# A nanobody against a RelE/StbE family toxin

The target was a type II toxin-antitoxin mRNA interferase toxin of the RelE/StbE family, from Candidatus Nomurabacteria, or possibly one domain of it.

Target sequence: MKIIPGKKFEKKVAKLPLVVQKALSSKLIIFVSNPFAVVLNNHQLHREKKQYRSINITADYRILYEQYDEDTVRLIDIDTHSNLY

The site combined the target's N-terminal strand with a neighboring helical surface. The binder was a nanobody of 125 residues, numbered sequentially along its chain.

Starting binder: QVQLVESGGGSVQAGGSLRLSCAASGQTSSIKVMGWFRQAPGKEREGVAALLLSGGAEYYADSVKGRFTVSLDNAKNTVYLQMNSLKPEDTALYYCAAPNDRPILLALMRDADYWGQGTQVTVSA

Predicted complex (target, then binder):
């Protein structure tokens, strides 16, 4: 799997608390081996965001991502659930 | 302690190729990600590519996707950056970096614990 973090995503991650950054790392390891692992709660978004999928990083934090092709994922955004939806 | 040594830099014409190497030595068992950064004069250091050493997930900046490839030689503890279709804007000092206990993404690696000395890549028009 190839992962392309967007510039927006990178900037937001850099400002997150270290504990959230560690959780992000752990969940990304799970994601690359099993994108639909139950712990990730991977699901498609609705309406104008239907091209994006969401995975859980912590109780509050989510990643939005886009499946670019069969092997490649673009990481679009990271934030709390309330800020993303 | 971990030491990172880059090699393979040089001068090429636009459209050319180079392969950079990053050899790791010392207490390497704690390293889970190795990445490549670059810094052009007067610009901020930016992430280029990274490799998760277990599982082989590859991370690329948009600007190099499809042109650059990371790979690992486990036997030599060496990560490579194959750079194809080089452009003048790829001219920079290229660094290898490794976080000790930090997350895997390129943005997170800007605060990596281990850095090489850098190798210069110059691409002429």

At the start, the binder's CDR2 and adjoining framework lay along the target's strand, around K2, I3 and I4, while CDR3 met helical residues including F9, V13, L24 and L28. Each step altered the parent, the best design up to that point. All structures and outcomes here were computed from models of the interface, and none was measured.

## CDR2 and the N-terminal strand

The first step was Y59V in CDR2, where the tyrosine had packed against the target's I3. Set against the parent, the variant was far superior in predicted binding and became the new parent. V59 rested on the target's P5, and the binder's E58, Y60 and I104 gained contacts with K2, I4 and L28, respectively. A compact side chain probably let the surfaces settle closer than the bulky ring had allowed.

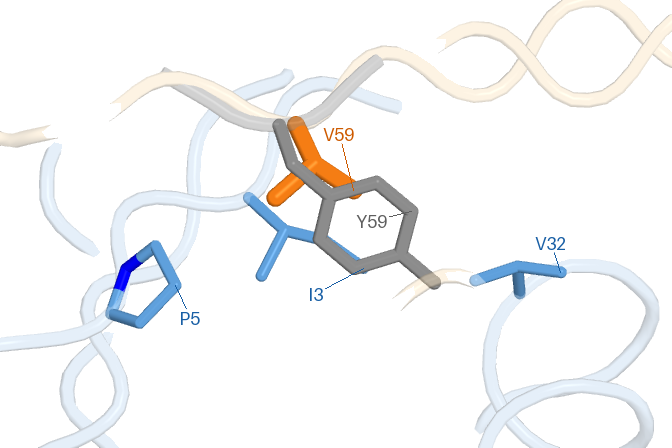
Y59V near the target's I3, P5 and V32, with the old side chain gray, the new one orange and target residues blue. Throughout, dashed lines are the polar contacts of just the one model drawn; only those that persist from model to model count as bonds in the text.

Next came E58Q. The glutamate had packed against the target's K2, and its backbone had hydrogen-bonded to those of M1 and I3. The variant was predicted to bind about as well, and the parent stayed. Glutamine kept all these contacts, suggesting that the negative charge mattered little.

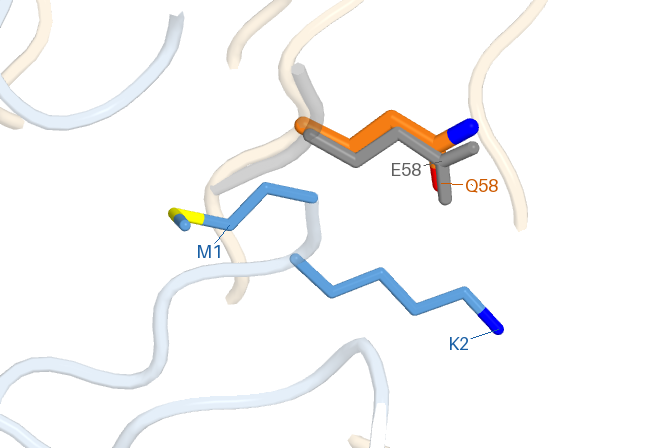
E58Q beside the target's M1 and K2.

E58V and V59L together changed both the glutamate lying along the target's strand and the valine on P5. The model indicated a greatly weakened interface, and the pair was dropped. The variant could not be placed on the target with confidence, so neither its contacts nor each substitution's share of the loss could be read.

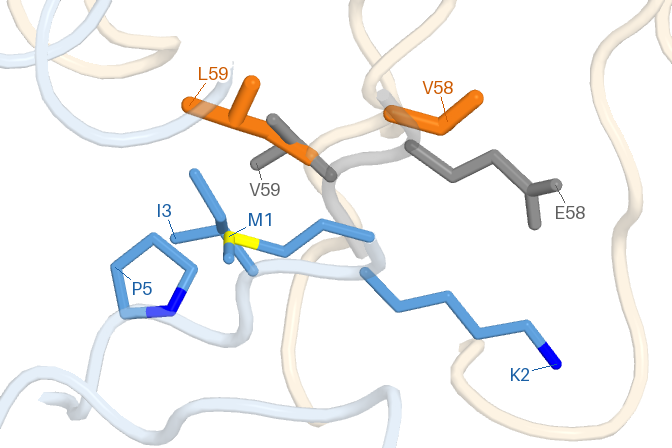
E58V and V59L with the target's M1, K2, I3 and P5.

The binder was then altered by E58T, at the same residue that paired with the target's M1 and I3 and leaned on K2. Its predicted grip loosened, and E58 was retained. Threonine preserved the backbone hydrogen bonds but lost the packing on K2, probably because it lacked the reach of glutamate or glutamine.

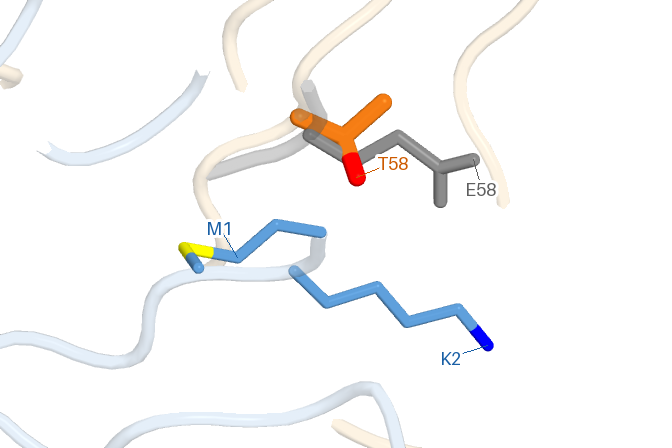
E58T beside the target's M1 and K2.

## The contacts near P5 and E10

L106G removed a CDR3 side chain that had only grazed the target's E10. After this substitution the binder was predicted to bind more loosely, and the variant was set aside. Glycine made no lasting contact, the pose shifted, and the binder's E58, I104 and L105 lost contacts with K2, L28 and F9, respectively. The leucine may have helped hold the loop in shape, whereas glycine added flexibility.

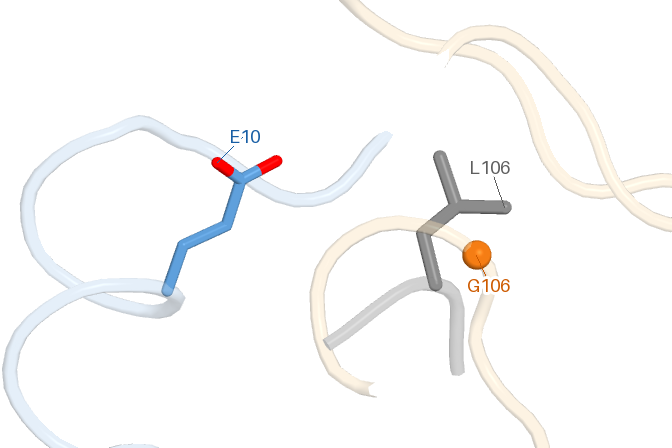
L106G near the target's E10.

V59T put a hydroxyl in place of one methyl group of the valine resting on the target's P5. Compared with the parent, its predicted binding was inferior, so valine stayed. Threonine touched both I3 and P5, but the binder's I104 lost L28. Since the two side chains have similar shapes, the likely cost was a polar group among nonpolar neighbors.

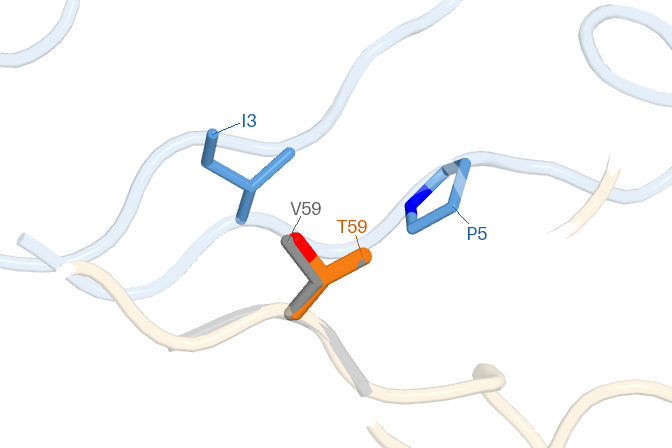
V59T with the target's I3 and P5.

V59I lengthened that same side chain on P5 by one carbon. This variant was expected to bind about as well and did not replace the parent. Isoleucine also packed on P5, consistent with a preference for a modest, nonpolar side chain branched at the beta carbon.

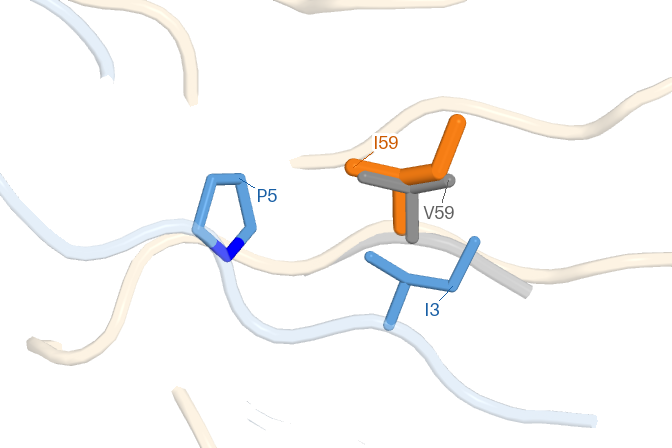
V59I with the target's I3 and P5.

## CDR3 and the helical surface

D101E and P103A were introduced together in CDR3. The aspartate had made no persistent target contact, and the proline had just brushed S25 in this parent. The model indicated a stronger interface, and both substitutions were carried forward. E101 lightly touched the target's K22, A103 still brushed S25, and the binder's L52 gained packing on I29. A longer acid near a lysine might have helped, as might releasing the proline's backbone constraint, but neither substitution was tested alone.

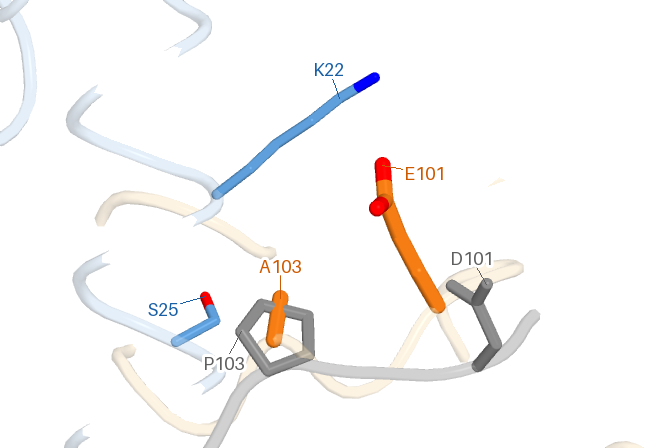
D101E and P103A near the target's K22 and S25.

The binder next received L105F and L106Y. L105 had nestled among the target's F9, V13, L24 and L28, while L106 had skimmed E10. The modelled grip became much looser, and neither substitution was kept. In a shifted pose, F105 touched I3 and L28, and Y106 found no stable partner. The binder's G56 gained a backbone hydrogen bond to M1, but L52 and R102 lost I29, and E58 lost K2. The ring at 105 may have fitted the leucine's hollow poorly, though the tyrosine could also have contributed.

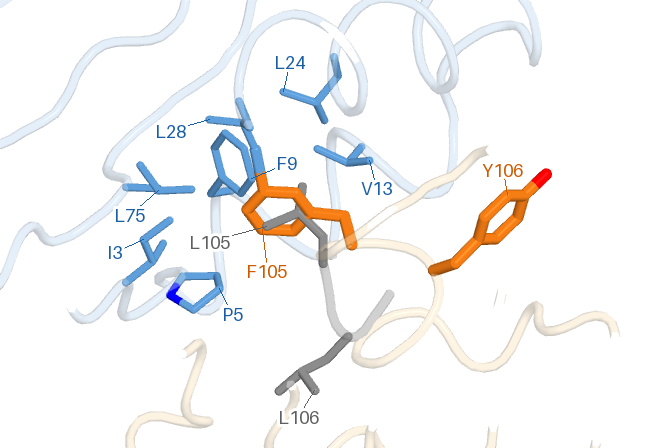
L105F and L106Y with the target's I3, P5, F9, V13, L24, L28 and L75.

L105H changed only the leucine seated among F9, V13, L24 and L28. Afterward the binder was expected to hold on less tightly, so L105 remained. Histidine kept V13 and L24 and hydrogen-bonded to the target's S25, but gave up F9 and L28, while the binder's L108 lost V13. The polar bond apparently did not repay the lost hydrophobic packing.

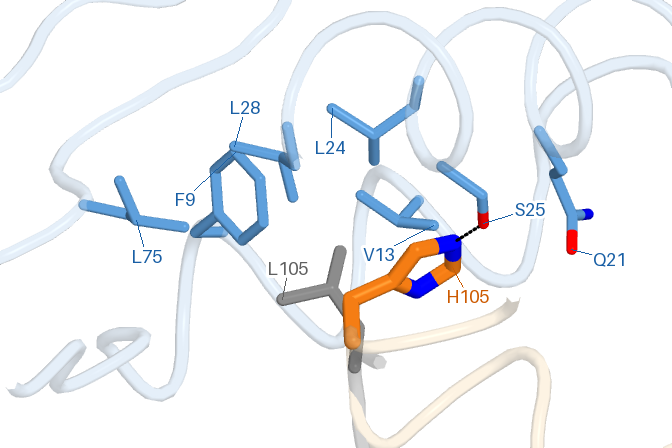
L105H among the target's F9, V13, Q21, L24, S25, L28 and L75.

## The strand and helices together

E58Q returned, now with L106V, changing the residue along the target's M1, K2 and I3 and the leucine grazing E10. Against the parent, predicted binding was far inferior, and the pair was discarded. Q58 kept its backbone bonds but lost K2, V106 had no consistent contact, and the binder's K65 lost a hydrogen bond to Y68. Because E58Q alone had been neutral in an earlier parent, L106V was the likelier cause, although it was never isolated.

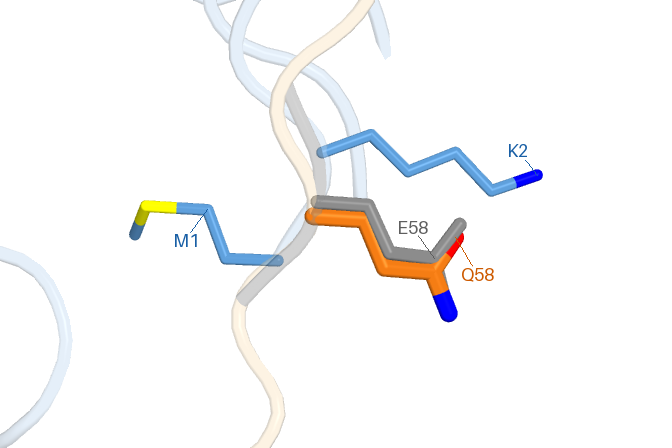
E58Q, one substitution of the pair, beside the target's M1 and K2.

I104K replaced a CDR3 isoleucine that had packed against the target's L28 and I29. The variant was predicted to bind much worse and was not kept. The pose moved, leaving lysine only a faint contact with S25. The binder's A103 backbone bonded to S25 and L106 reached P5 and F9, but R102 lost I29, and L105 lost F9 and L24. A charged side chain probably could not take over the isoleucine's nonpolar seat.

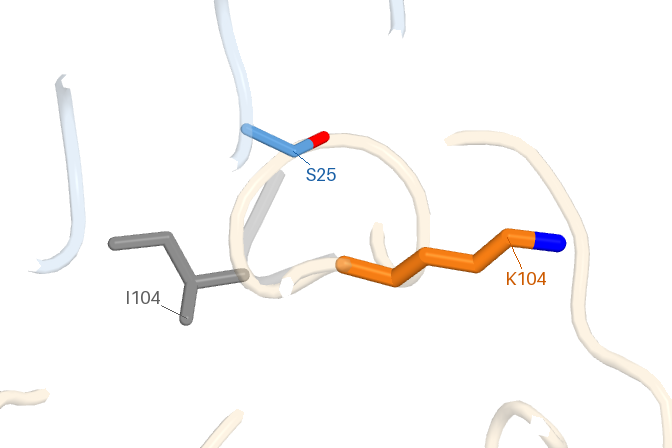
I104K near the target's S25, with the parent superimposed on the variant's pose.

V59N and I104T were tried together. In this parent V59 had touched the target's I3 and P5, and I104 had covered L28 and I29. The model pointed to a far weaker interface, so the parent stood. No reliable pose emerged. Both substitutions made a nonpolar contact polar, a plausible cause, but their effects could not be separated.

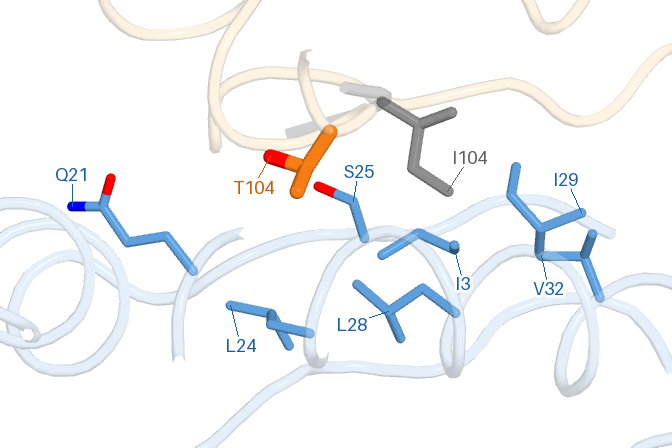
I104T with the target's I3, Q21, L24, S25, L28, I29 and V32, the variant being superimposed on the parent's pose.

## CDR3 from E10 to S25

The binder was altered by L106R, where leucine had lightly met the target's E10. Its computed grip loosened greatly, and leucine was retained. Despite its opposite charge, arginine formed no lasting contact with E10 or any other target residue. The contacts did not explain the size of the loss.

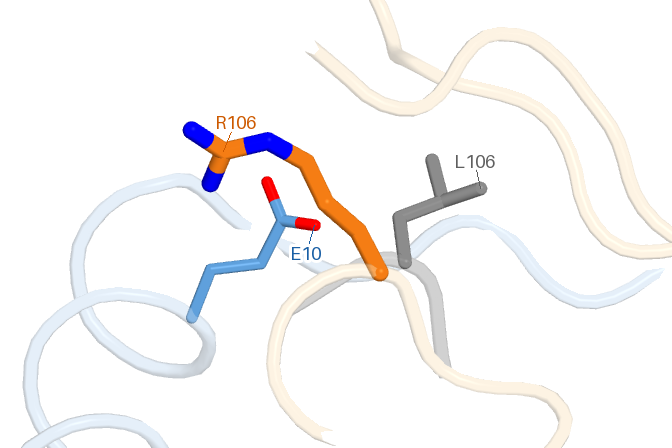
L106R near the target's E10.

L108I changed the branching of a CDR3 side chain that had packed on the target's V13 and Q21. After it, the binder was predicted to bind more loosely, and the parent was unchanged. Isoleucine kept V13 but lost Q21, suggesting that leucine's shape was better suited to spanning them.

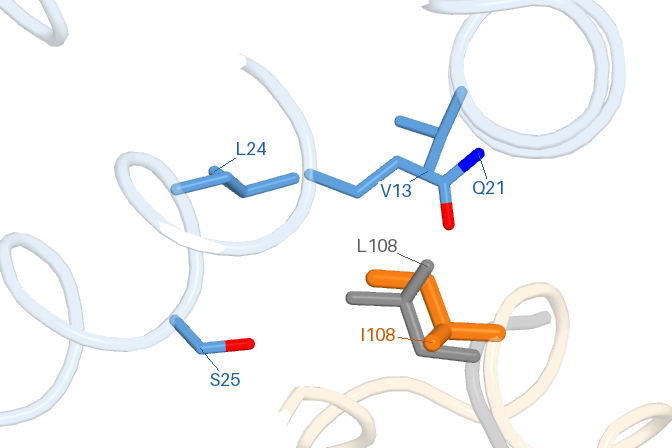
L108I with the target's V13, Q21, L24 and S25.

L108S made that same bridge between V13 and Q21 small and polar. Its predicted binding was inferior to the parent's, and it too was dropped. Serine scarcely reached either residue. The binder's L52 also lost I29, V59 lost I3, and K65 lost its hydrogen bond to Y68, so the leucine may have steadied the wider interface.

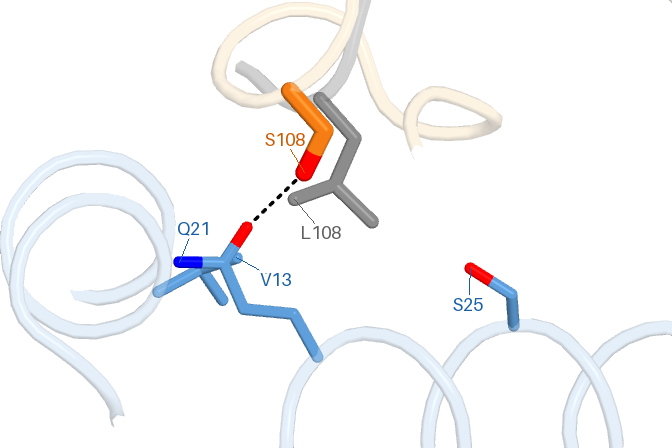
L108S with the target's V13, Q21 and S25.

A103L and I104Y enlarged the alanine brushing the target's S25 and the isoleucine on L28 and I29. The variant was expected to bind far worse, and neither substitution was carried forward. The L103 backbone hydrogen-bonded to S25, but Y104 only skimmed S25, and the binder's V59 lost I3. Loss of the L28 and I29 packing echoed I104K, though A103L might have shared the responsibility.

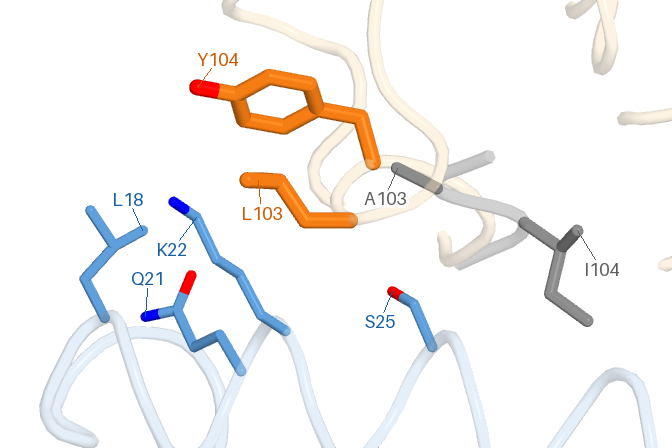
A103L and I104Y with the target's L18, Q21, K22 and S25, the parent being superimposed on the variant's pose.

## The margins of the site

L106F placed an aromatic ring where leucine had grazed the target's E10. The model indicated a greatly strengthened interface, and the variant became the parent. F106 packed on P5 and E10, and its backbone hydrogen-bonded to E10, while the binder's A107 gained V13 and A14. The broad nonpolar ring probably bridged a gap that leucine had left open. The similar tyrosine had found no such contacts, but it had been tested only alongside L105F, in a shifted pose.

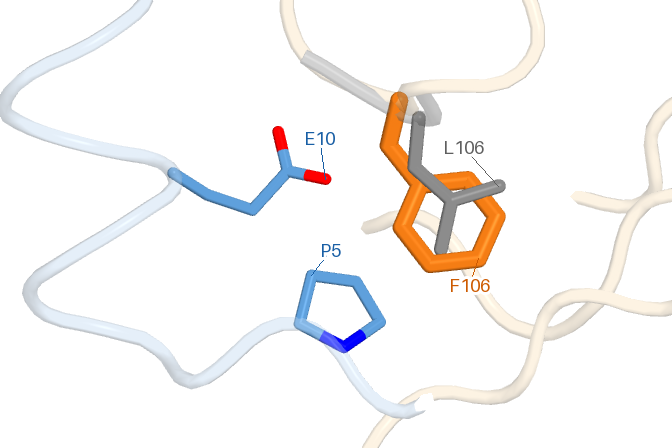
L106F with the target's P5 and E10.

The binder was then altered by G56S in CDR2, where glycine had made slight contact with the target's M1. Its predicted grip stayed about as it was, and glycine was kept. S56 formed a backbone hydrogen bond with M1, while the binder's E58 lost its packing on K2, and the two effects may have offset each other.

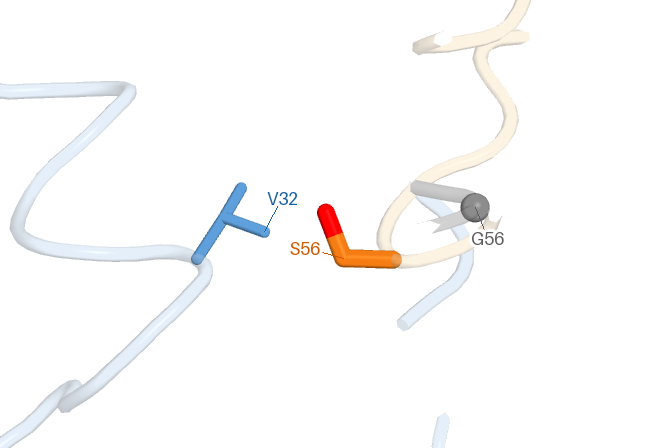
G56S near the target's V32.

## The whole interface

The best design carried Y59V, D101E, P103A and L106F. It was predicted to bind far better than the starting nanobody, with a confidently modelled interface.

Final binder: QVQLVESGGGSVQAGGSLRLSCAASGQTSSIKVMGWFRQAPGKEREGVAALLLSGGAEVYADSVKGRFTVSLDNAKNTVYLQMNSLKPEDTALYYCAAPNERAILFALMRDADYWGQGTQVTVSA

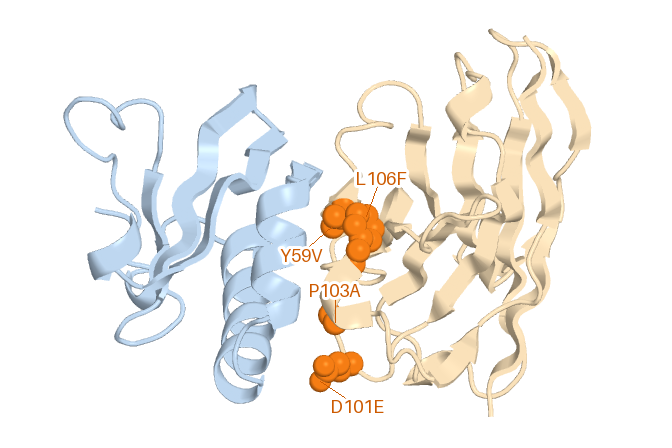
The final complex, with the target pale blue, the binder pale orange and the side chains that differ from the start as orange spheres.

Along the target's strand, the predictions favored backbone pairing through the binder's E58 and Y60, with framework residues D62 and K65 packing on I4 and K65 also meeting Y68. Position 58 appeared to need enough length to reach K2, supplied by glutamate or, in an earlier parent, glutamine. Position 59 suited valine or isoleucine against P5, rather than bulky tyrosine or polar threonine.

On the target's helices, the predictions favored closely fitted nonpolar side chains: leucine at 105 among F9, V13, L24 and L28, phenylalanine at 106 across P5 and E10, and leucine at 108 between V13 and Q21. Isoleucine was preferred at 104, although its packing on L28 and I29 was not evident in the final model, where the binder's L52 and R102 covered I29. E101 and A103 were supported only as a pair.

The predictions argued against charged or polar replacements at these nonpolar positions, against glycine at 106, and against shifting the branch point at 108. A new hydrogen bond or a nearby opposite charge gave no predicted gain when it came at the expense of packing.